A helical minibinder against ribosomal protein uS9

A phenylalanine on one helix of small ribosomal subunit protein uS9 offers a binder a broad, nonpolar ring to lean on. Leucines lie nearby, and asparagines and acidic residues border the patch. The binder studied here is a 63-residue miniprotein that meets this surface with two helices.

Target sequence: MERIHATGRRKKSIARLFISKGKSEININSKSFEEYFPTAVSQFKLLQPLNLTNNLDQYSININVVGGGVNGQVEAIRLALAKALCVLNEENRKILKPDGLLTRDSRNVERKKYGRKKARKKFQFSKR

Starting binder sequence: SKESRIRLEQFKITMKIAQLIRLIKRLIFEAEDPEEREELRKKIEETIKNLERLIKKLEELIQ

Predicted starting complex, target first:
């Protein structure tokens, strides 16, 4: 019934994603998910937002992706999917943010629990 | 293909099991706040329910 549109970008890749309740299927550029991304690595990365939110079997997802290579496309789609899941249920943000799935660049995800005190600590003890 | 679909559903189950293990480790080794612990318990329960659904779907797919 309700359809959500979200976009994601990673490097030169741009993904546009539409998600709605319905048959559990994923189509990418008019191909099935498993045809478009046949490798386990690509499938794992793309499915992470759905896995973490326990939505692997809940939604019909249609994706148009252009540009970049396989890794860039998977990451662009993953970002778009994470955004869409947050629109569908804001509680998903608490689940997706700590794993860096809501940012284009996950290198600097803030992880209070595991992070050192910020600020170029003068003693730099965080890494030996 | 049917084989590709079966492999995908198996893969989803593997991912879910790995998630369940991570949640249990967080509950045992990281979470100290009672509210966080309760949220983790609820998440574990939901994860188990999702795993059950995925297993049933795989069973139906392979007959």
């Amino acid at each position: 019934m309700e359809r959500i549109h979200a976009t994601g970008r990673r490097k030169k890749s741009i993904a546009r994603l539409f998600i709605s309740k319905g048959k559990s299927e994923i189509n990418i550029n008019s191909k099935s998910f498993e045809e478009y991304f046949p490798t386990a690595v690509s499938q794992f990365k793309l499915l992470q937002p759905l896995n973490l939110t326990n939505n692997l079997d809940q939604y019909s997802i249609n994706i148009n992706v252009v540009g970049g290579g396989v890794n860039g496309q998977v990451e662009a789609i993953r970002l778009a999917l994470a955004k869409a899941l947050c629109v569908l249920n804001e509680e998903n943000r608490k689940i997706l943010k700590p794993d860096g799935l809501l940012t284009r660049d996950s290198r600097n995800v803030e992880r209070k629990k595991y992070g050192r005190k910020k600020a170029r600590k003068k003693f730099q003890f965080s890494k030996r | 293909s049917k084989e590709s679909r079966i492999r995908l559903e198996q893969f989803k189950i593997t991912m879910k099991i790995a998630q369940l293990i991570r949640l249990i480790k967080r509950l045992i080794f990281e979470a100290e706040d009672p509210e966080e612990r309760e949220e983790l318990r609820k998440k574990i329960e939901e994860t188990i329910k999702n795993l059950e659904r995925l297993i049933k779907k795989l069973e139906e797919l392979i007959q």

All structures and outcomes below are a model's predictions, unchecked by experiment.

The phenylalanine is target F44. Binder F11 and M15, on the first helix, rest against it, while binder L8 lies against target F33 and E34. The binder's second helix meets the target loop carrying N54, L56 and D57. Replacements always refer to the binder, and each variant is built on and compared with the current lead, initially the starting design.

The variant combining R5K, Q19Y and T47A is predicted to be affinity-lowering. On the first helix, K5 forms a salt bridge with target E34, and Y19 keeps the glutamine's hydrogen bond to the backbone of target L52. On the second, alanine lacks the hydroxyl that bonded to target N54, and binder K43 loses its bond to the L52 backbone. These losses may outweigh the gains, which include a salt bridge from binder R22 to target D99, but no replacement can be singled out.

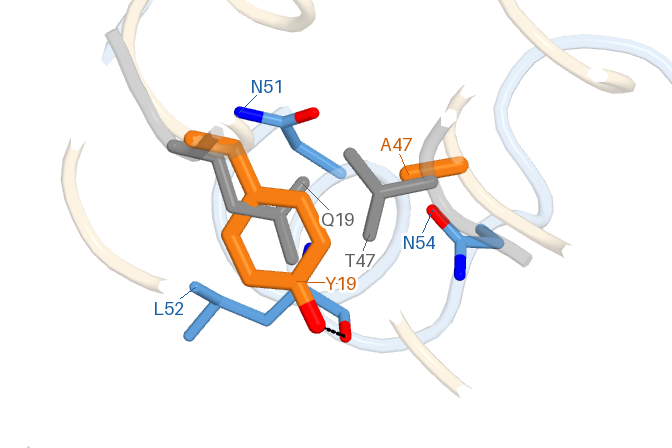
Q19Y and T47A near target N51, L52 and N54, with old side chains in gray, new ones in orange and target residues in blue. In every panel, a dashed line is a polar contact in that particular model; some don't hold up in repeat predictions, and the text doesn't count them.

The way I see it, K12A with N50Q is a large predicted loss for binding. In the current lead, binder K12 lies against target L47 and L56, and binder N50 touches target N54 and hydrogen-bonds to D57. Alanine removes lysine's long hydrocarbon stem, and glutamine moves the amide farther out. Either could matter, but the model cannot place this variant reliably.

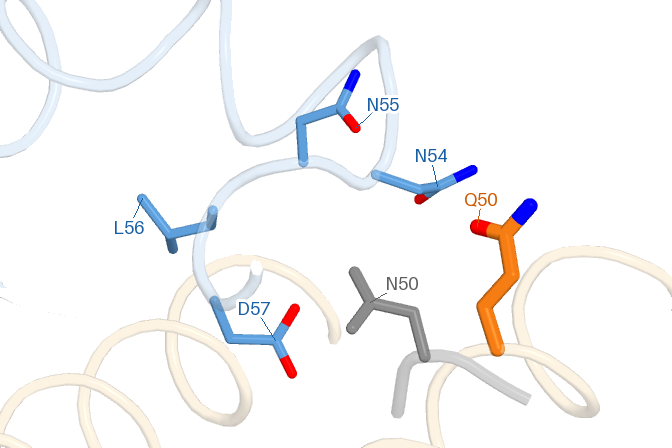
N50Q beside target N54, N55, L56 and D57.

From what the model says, K57R likely enhances binding. Lysine at this second-helix position only grazes target S24, whereas arginine hydrogen-bonds to its backbone. The longer reach and branched donor group of arginine plausibly explain the gain. This variant becomes the current lead.

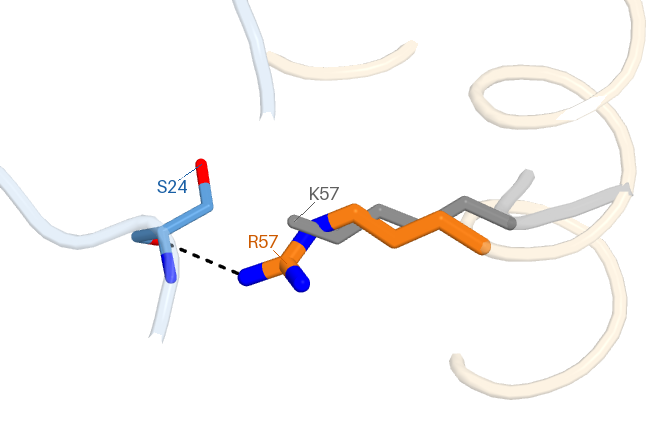
K57R beside target S24.

Our model estimates that S4P boosts binding. Serine, near the start of the first helix, is only just in contact with target E34 in the current lead. Proline settles against that residue, and binder R5 joins it. Proline is often tolerated in a helix's first turn, and its rigid ring may steady this end of the interface. S4P is carried forward.

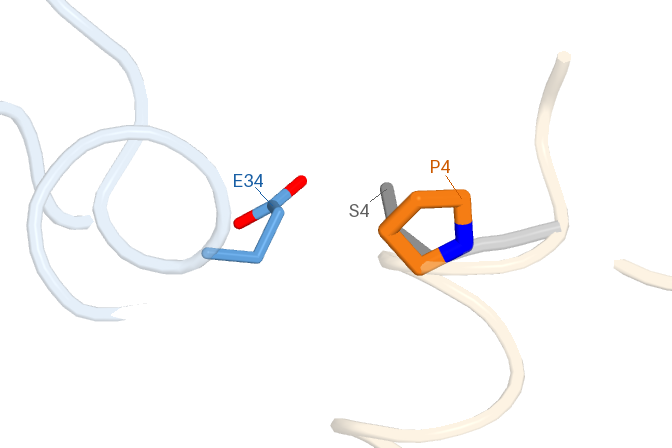
S4P beside target E34.

The variant with R5K, L8Y and K16R is predicted to be strongly affinity-lowering. All are first-helix positions: R5 engages target S24 and E34, L8 nestles against target F33, E34 and Q43, and K16 hydrogen-bonds to target N51 and N54. No dependable bound arrangement emerges. Tyrosine may crowd the leucine's space, although the other replacements could be responsible.

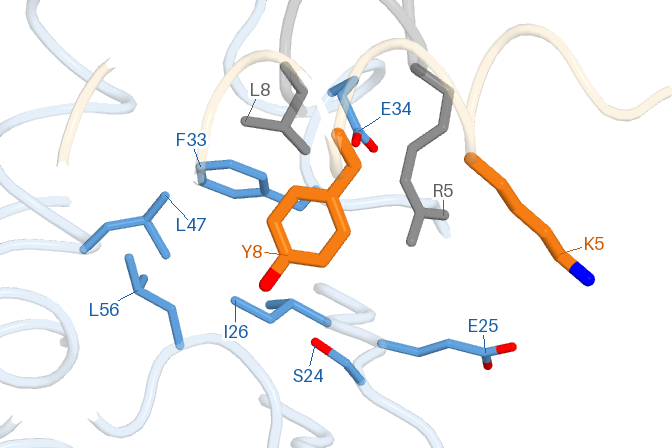
L8Y and R5K near target S24, F33, E34 and L47.

As I read it, P4R is a predicted loss for binding. Arginine still lies against target E34, but binder R5 no longer does. A positive charge beside a glutamate looks attractive, yet no salt bridge appears, and the flexible side chain may support its neighbor less well than proline.

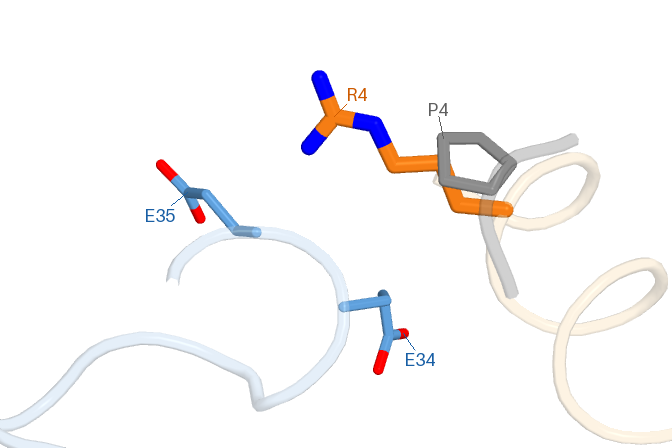
P4R beside target E34 and E35.

From what the model says, N50V likely diminishes binding. Valine keeps the second helix in contact with target N54 but cannot make the asparagine's hydrogen bond to D57. Binder F11, R53 and L54 also lose packing against target A40, D57 and L56 respectively, while binder K16 gains contact with L56. The pattern suggests a shift in how the binder sits.

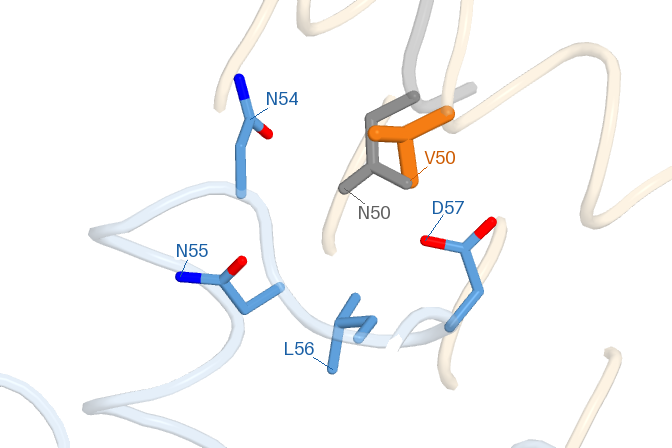
N50V beside target N54, L56 and D57.

Our model estimates that R26M, T47G and N50V together boost binding. Binder position 26 has no lasting target contact with either side chain, and G47 and V50 give up hydrogen bonds to target N54 and D57. However, the backbones of binder M15 and K43 now bond to target N51 and N54 respectively. Removing the threonine side chain may let the helices approach more closely. Since N50V alone is unfavorable, the gain appears to need one or both companions. All three enter the current lead.

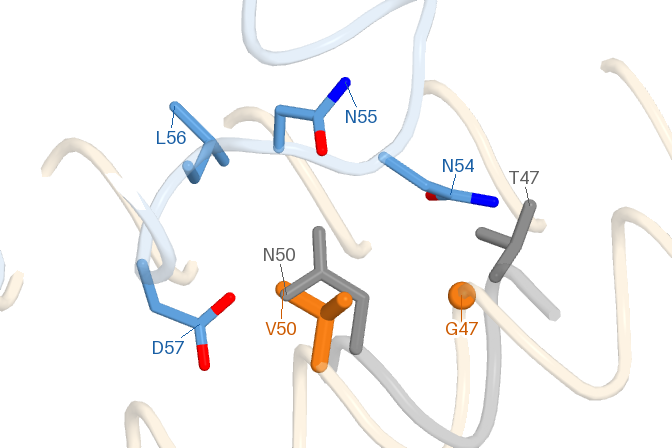
N50V and T47G beside target N54, L56 and D57.

Variant P4Y is predicted to be sharply affinity-lowering. Tyrosine touches target S32 as well as E34, but contacts shift along the first helix. Binder R5 leaves E34, binder L8 leaves target Q43, and binder K12 trades target L47 for hydrogen bonds to S24, while binder F11 picks up L47. The bulky ring seems to push the helix into a less favorable position.

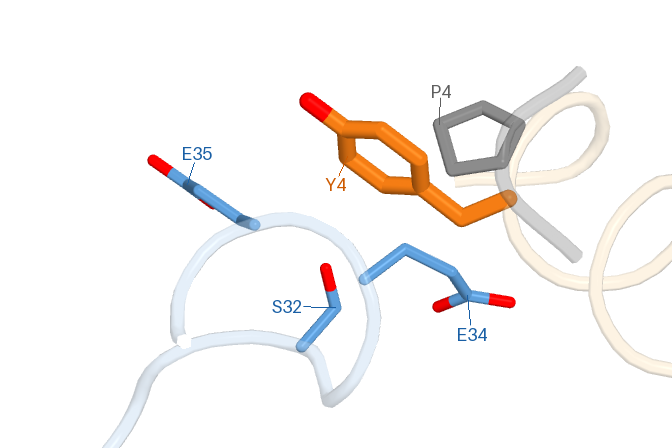
P4Y near target S32, E34 and E35, with the old binder laid onto the new pose.

To my eye, K16A with Q19N is a predicted gain for binding. Alanine surrenders the lysine's hydrogen bonds to target N51 and N54. Asparagine, a helical turn along, takes over: where glutamine rested on target L52, N19 lies against N51 and bonds to its backbone and to N54. Binder V50 and L54 also reach target D57. A short amide may serve this polar patch better once the lysine is out of the way, though neither replacement is tested alone. Both are kept.

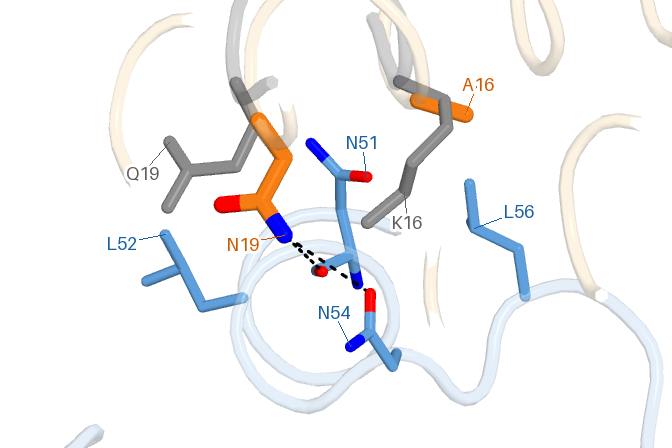
Q19N and K16A near target N51, L52, N54 and L56.

From what the model says, N19Y likely weakens binding. Tyrosine lies across target N51 and L52 and bonds to the L52 backbone, but the asparagine's bonds to N51 and N54 disappear, as does binder V50's contact with target D57. Binder R22 again pairs with target D99, apparently without making up the difference.

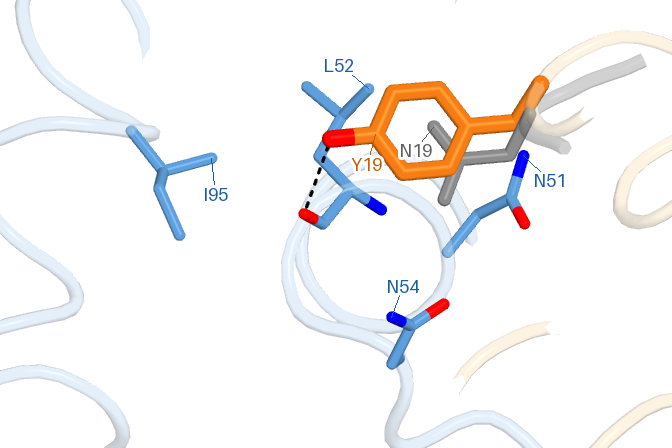
N19Y near target N51, L52, N54 and I95.

Our model estimates that P4R, R5K and I28R together leave binding about unchanged. R4 stays against target E34, K5 scarcely reaches it, and binder position 28 remains without a persistent contact. The contacts do not explain why P4R is tolerated here after faring worse alone in an earlier lead. The current lead stands.

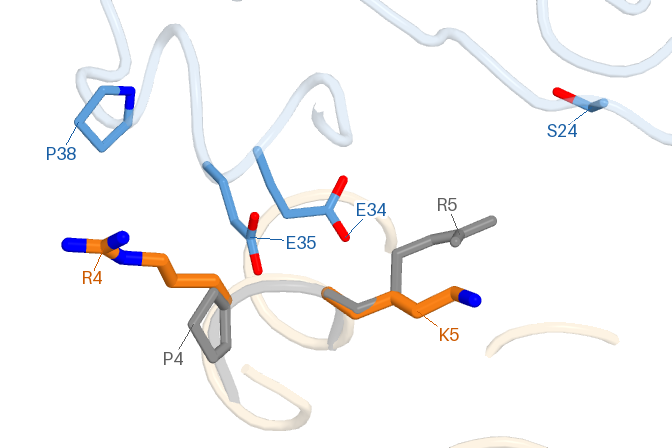
P4R and R5K near target S24, E34, E35 and P38.

Variant R53F is predicted to be affinity-preserving. On the second helix, a salt bridge to target D57 gives way to a ring resting on that residue. Binder R5 gains a salt bridge with target E25 and binder K12 touches D57, but binder V50 loses D57 and binder E9 comes close to its like charge. These changes may roughly cancel, and arginine is retained.

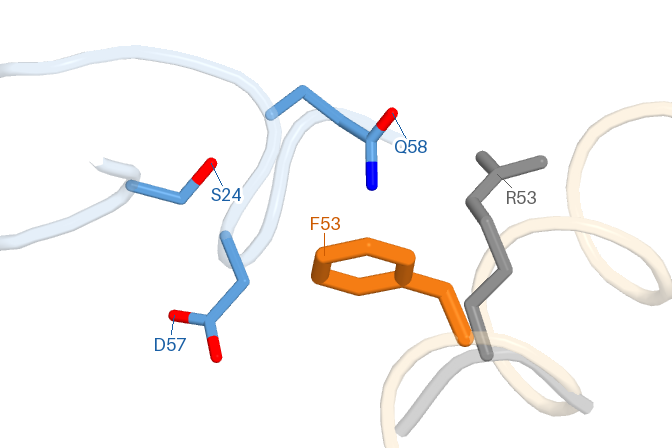
R53F near target S24, D57 and Q58.

The way I see it, K25R is a non-event for predicted binding. Neither side chain holds a contact with the target from this first-helix position, and the charge is conserved. The replacement is not adopted.

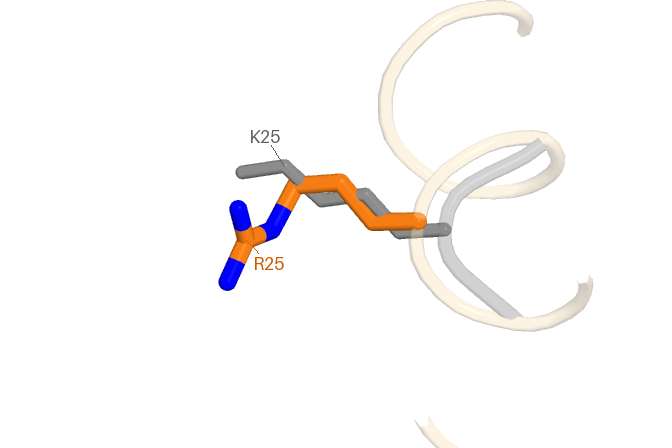
K25R, with no target residue close enough to be drawn.

From what the model says, L8I, R53Y and L54N together likely diminish binding greatly, and the complex cannot be modelled with confidence. Isoleucine changes the shape presented to target F33, E34 and Q43, tyrosine removes the charge facing target D57, and asparagine puts a polar group where leucine meets target L56. Because an aromatic residue is tolerated at binder position 53, the leucine replacements are the likelier suspects, though neither is isolated.

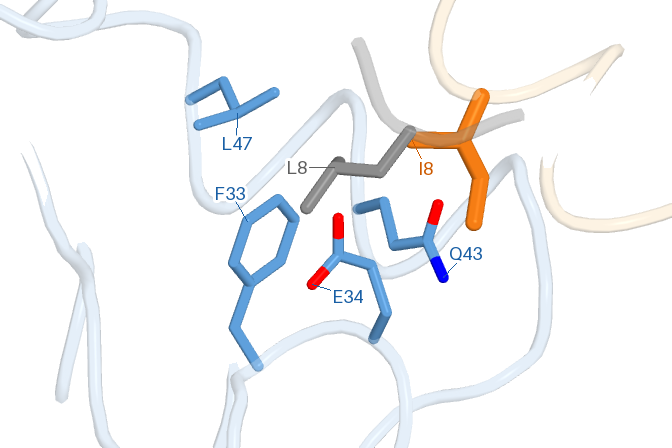
L8I near target F33, E34, Q43 and L47.

Our model estimates that R5K with N19F reduces binding. K5 has only a glancing contact with target E34. F19 covers target N51 and L52, but its side chain cannot hydrogen-bond to N51 or N54. The result agrees with N19Y in suggesting that ring contacts are a poor substitute for the amide, although R5K may contribute.

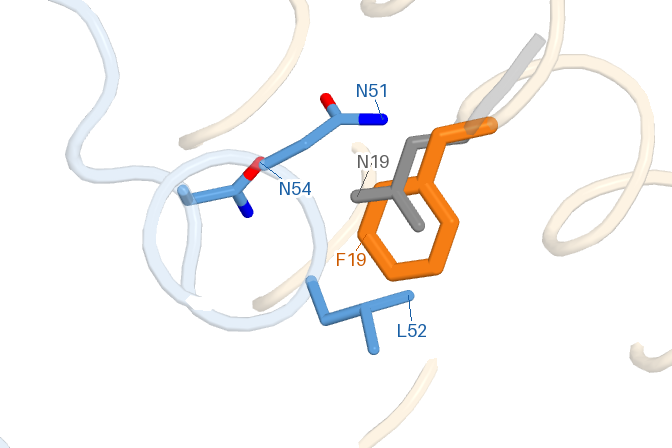
N19F near target N51, L52 and N54.

The variant with L23H, E39L and R53H is predicted to be affinity-lowering. H23 loses the leucine's faint contact with target N54, while L39 removes a negative charge near target E91 and makes no lasting contact itself. H53 exchanges the salt bridge with target D57 for packing and a bond to its backbone. Binder K12 now pairs with D57, but binder E9 approaches that acid and binder V50 withdraws. These mixed changes do not clearly explain the loss.

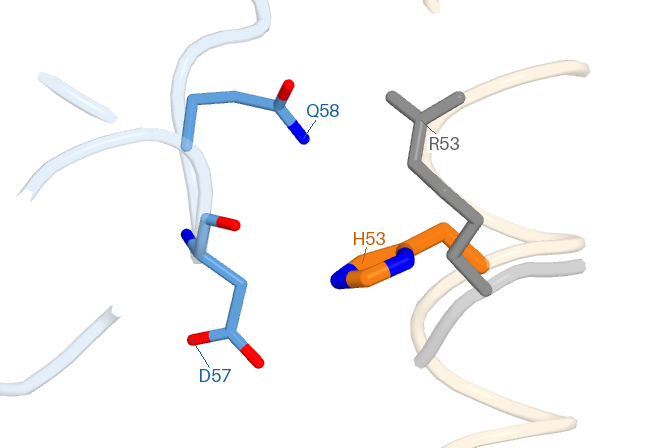
R53H beside target D57 and Q58.

The best design overall is therefore the lead reached with K16A and Q19N, which also carries S4P, R26M, T47G, N50V and K57R. Its predicted binding is far better than that of the starting design, and its interface is modelled with confidence.

Final binder sequence: SKEPRIRLEQFKITMAIANLIRLIKMLIFEAEDPEEREELRKKIEEGIKVLERLIKRLEELIQ

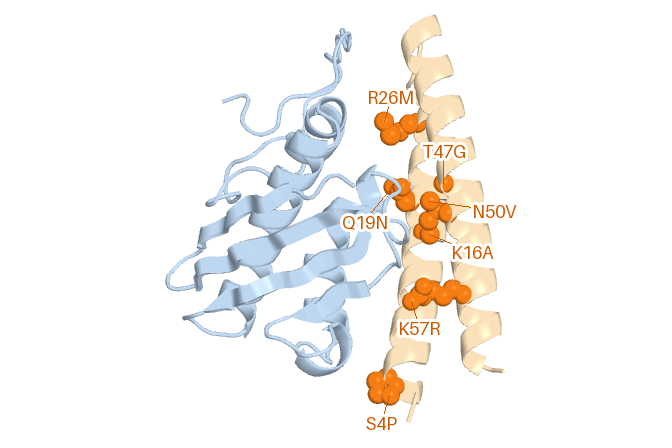
The final complex, with the target in pale blue, the binder in pale orange and side chains that differ from the start as orange spheres.

The predictions favor a nonpolar face on the binder's first helix: L8 against target F33, E34 and Q43, F11 against A40, Q43 and F44, and M15 against F44, L47 and N51, with the stem of binder K12 on target L47. F11 and M15 are never replaced, so their importance is inferred from contacts alone. At the helix's start, the model prefers compact proline at position 4, with R5 beside it on target E34. Farther along, it prefers a short amide at position 19, paired with alanine at 16, to hydrogen-bond with target N51 and N54.

On the second helix, the predictions favor G47 and V50 facing target N54, as a package with M26, and retain binder L54 against target L56 and D57. Binder position 53 accepts either arginine or phenylalanine opposite D57. Arginine is preferred at binder position 57, although its bond to target S24 is not a steady feature of the final complex. The changes to avoid, by these predictions, are aromatic rings at binder positions 4 and 19 and N50V on its own. Binder L8, K12 and L54 also deserve caution, since every variant that alters one of them, always alongside other replacements, loses a reliable modelled fit.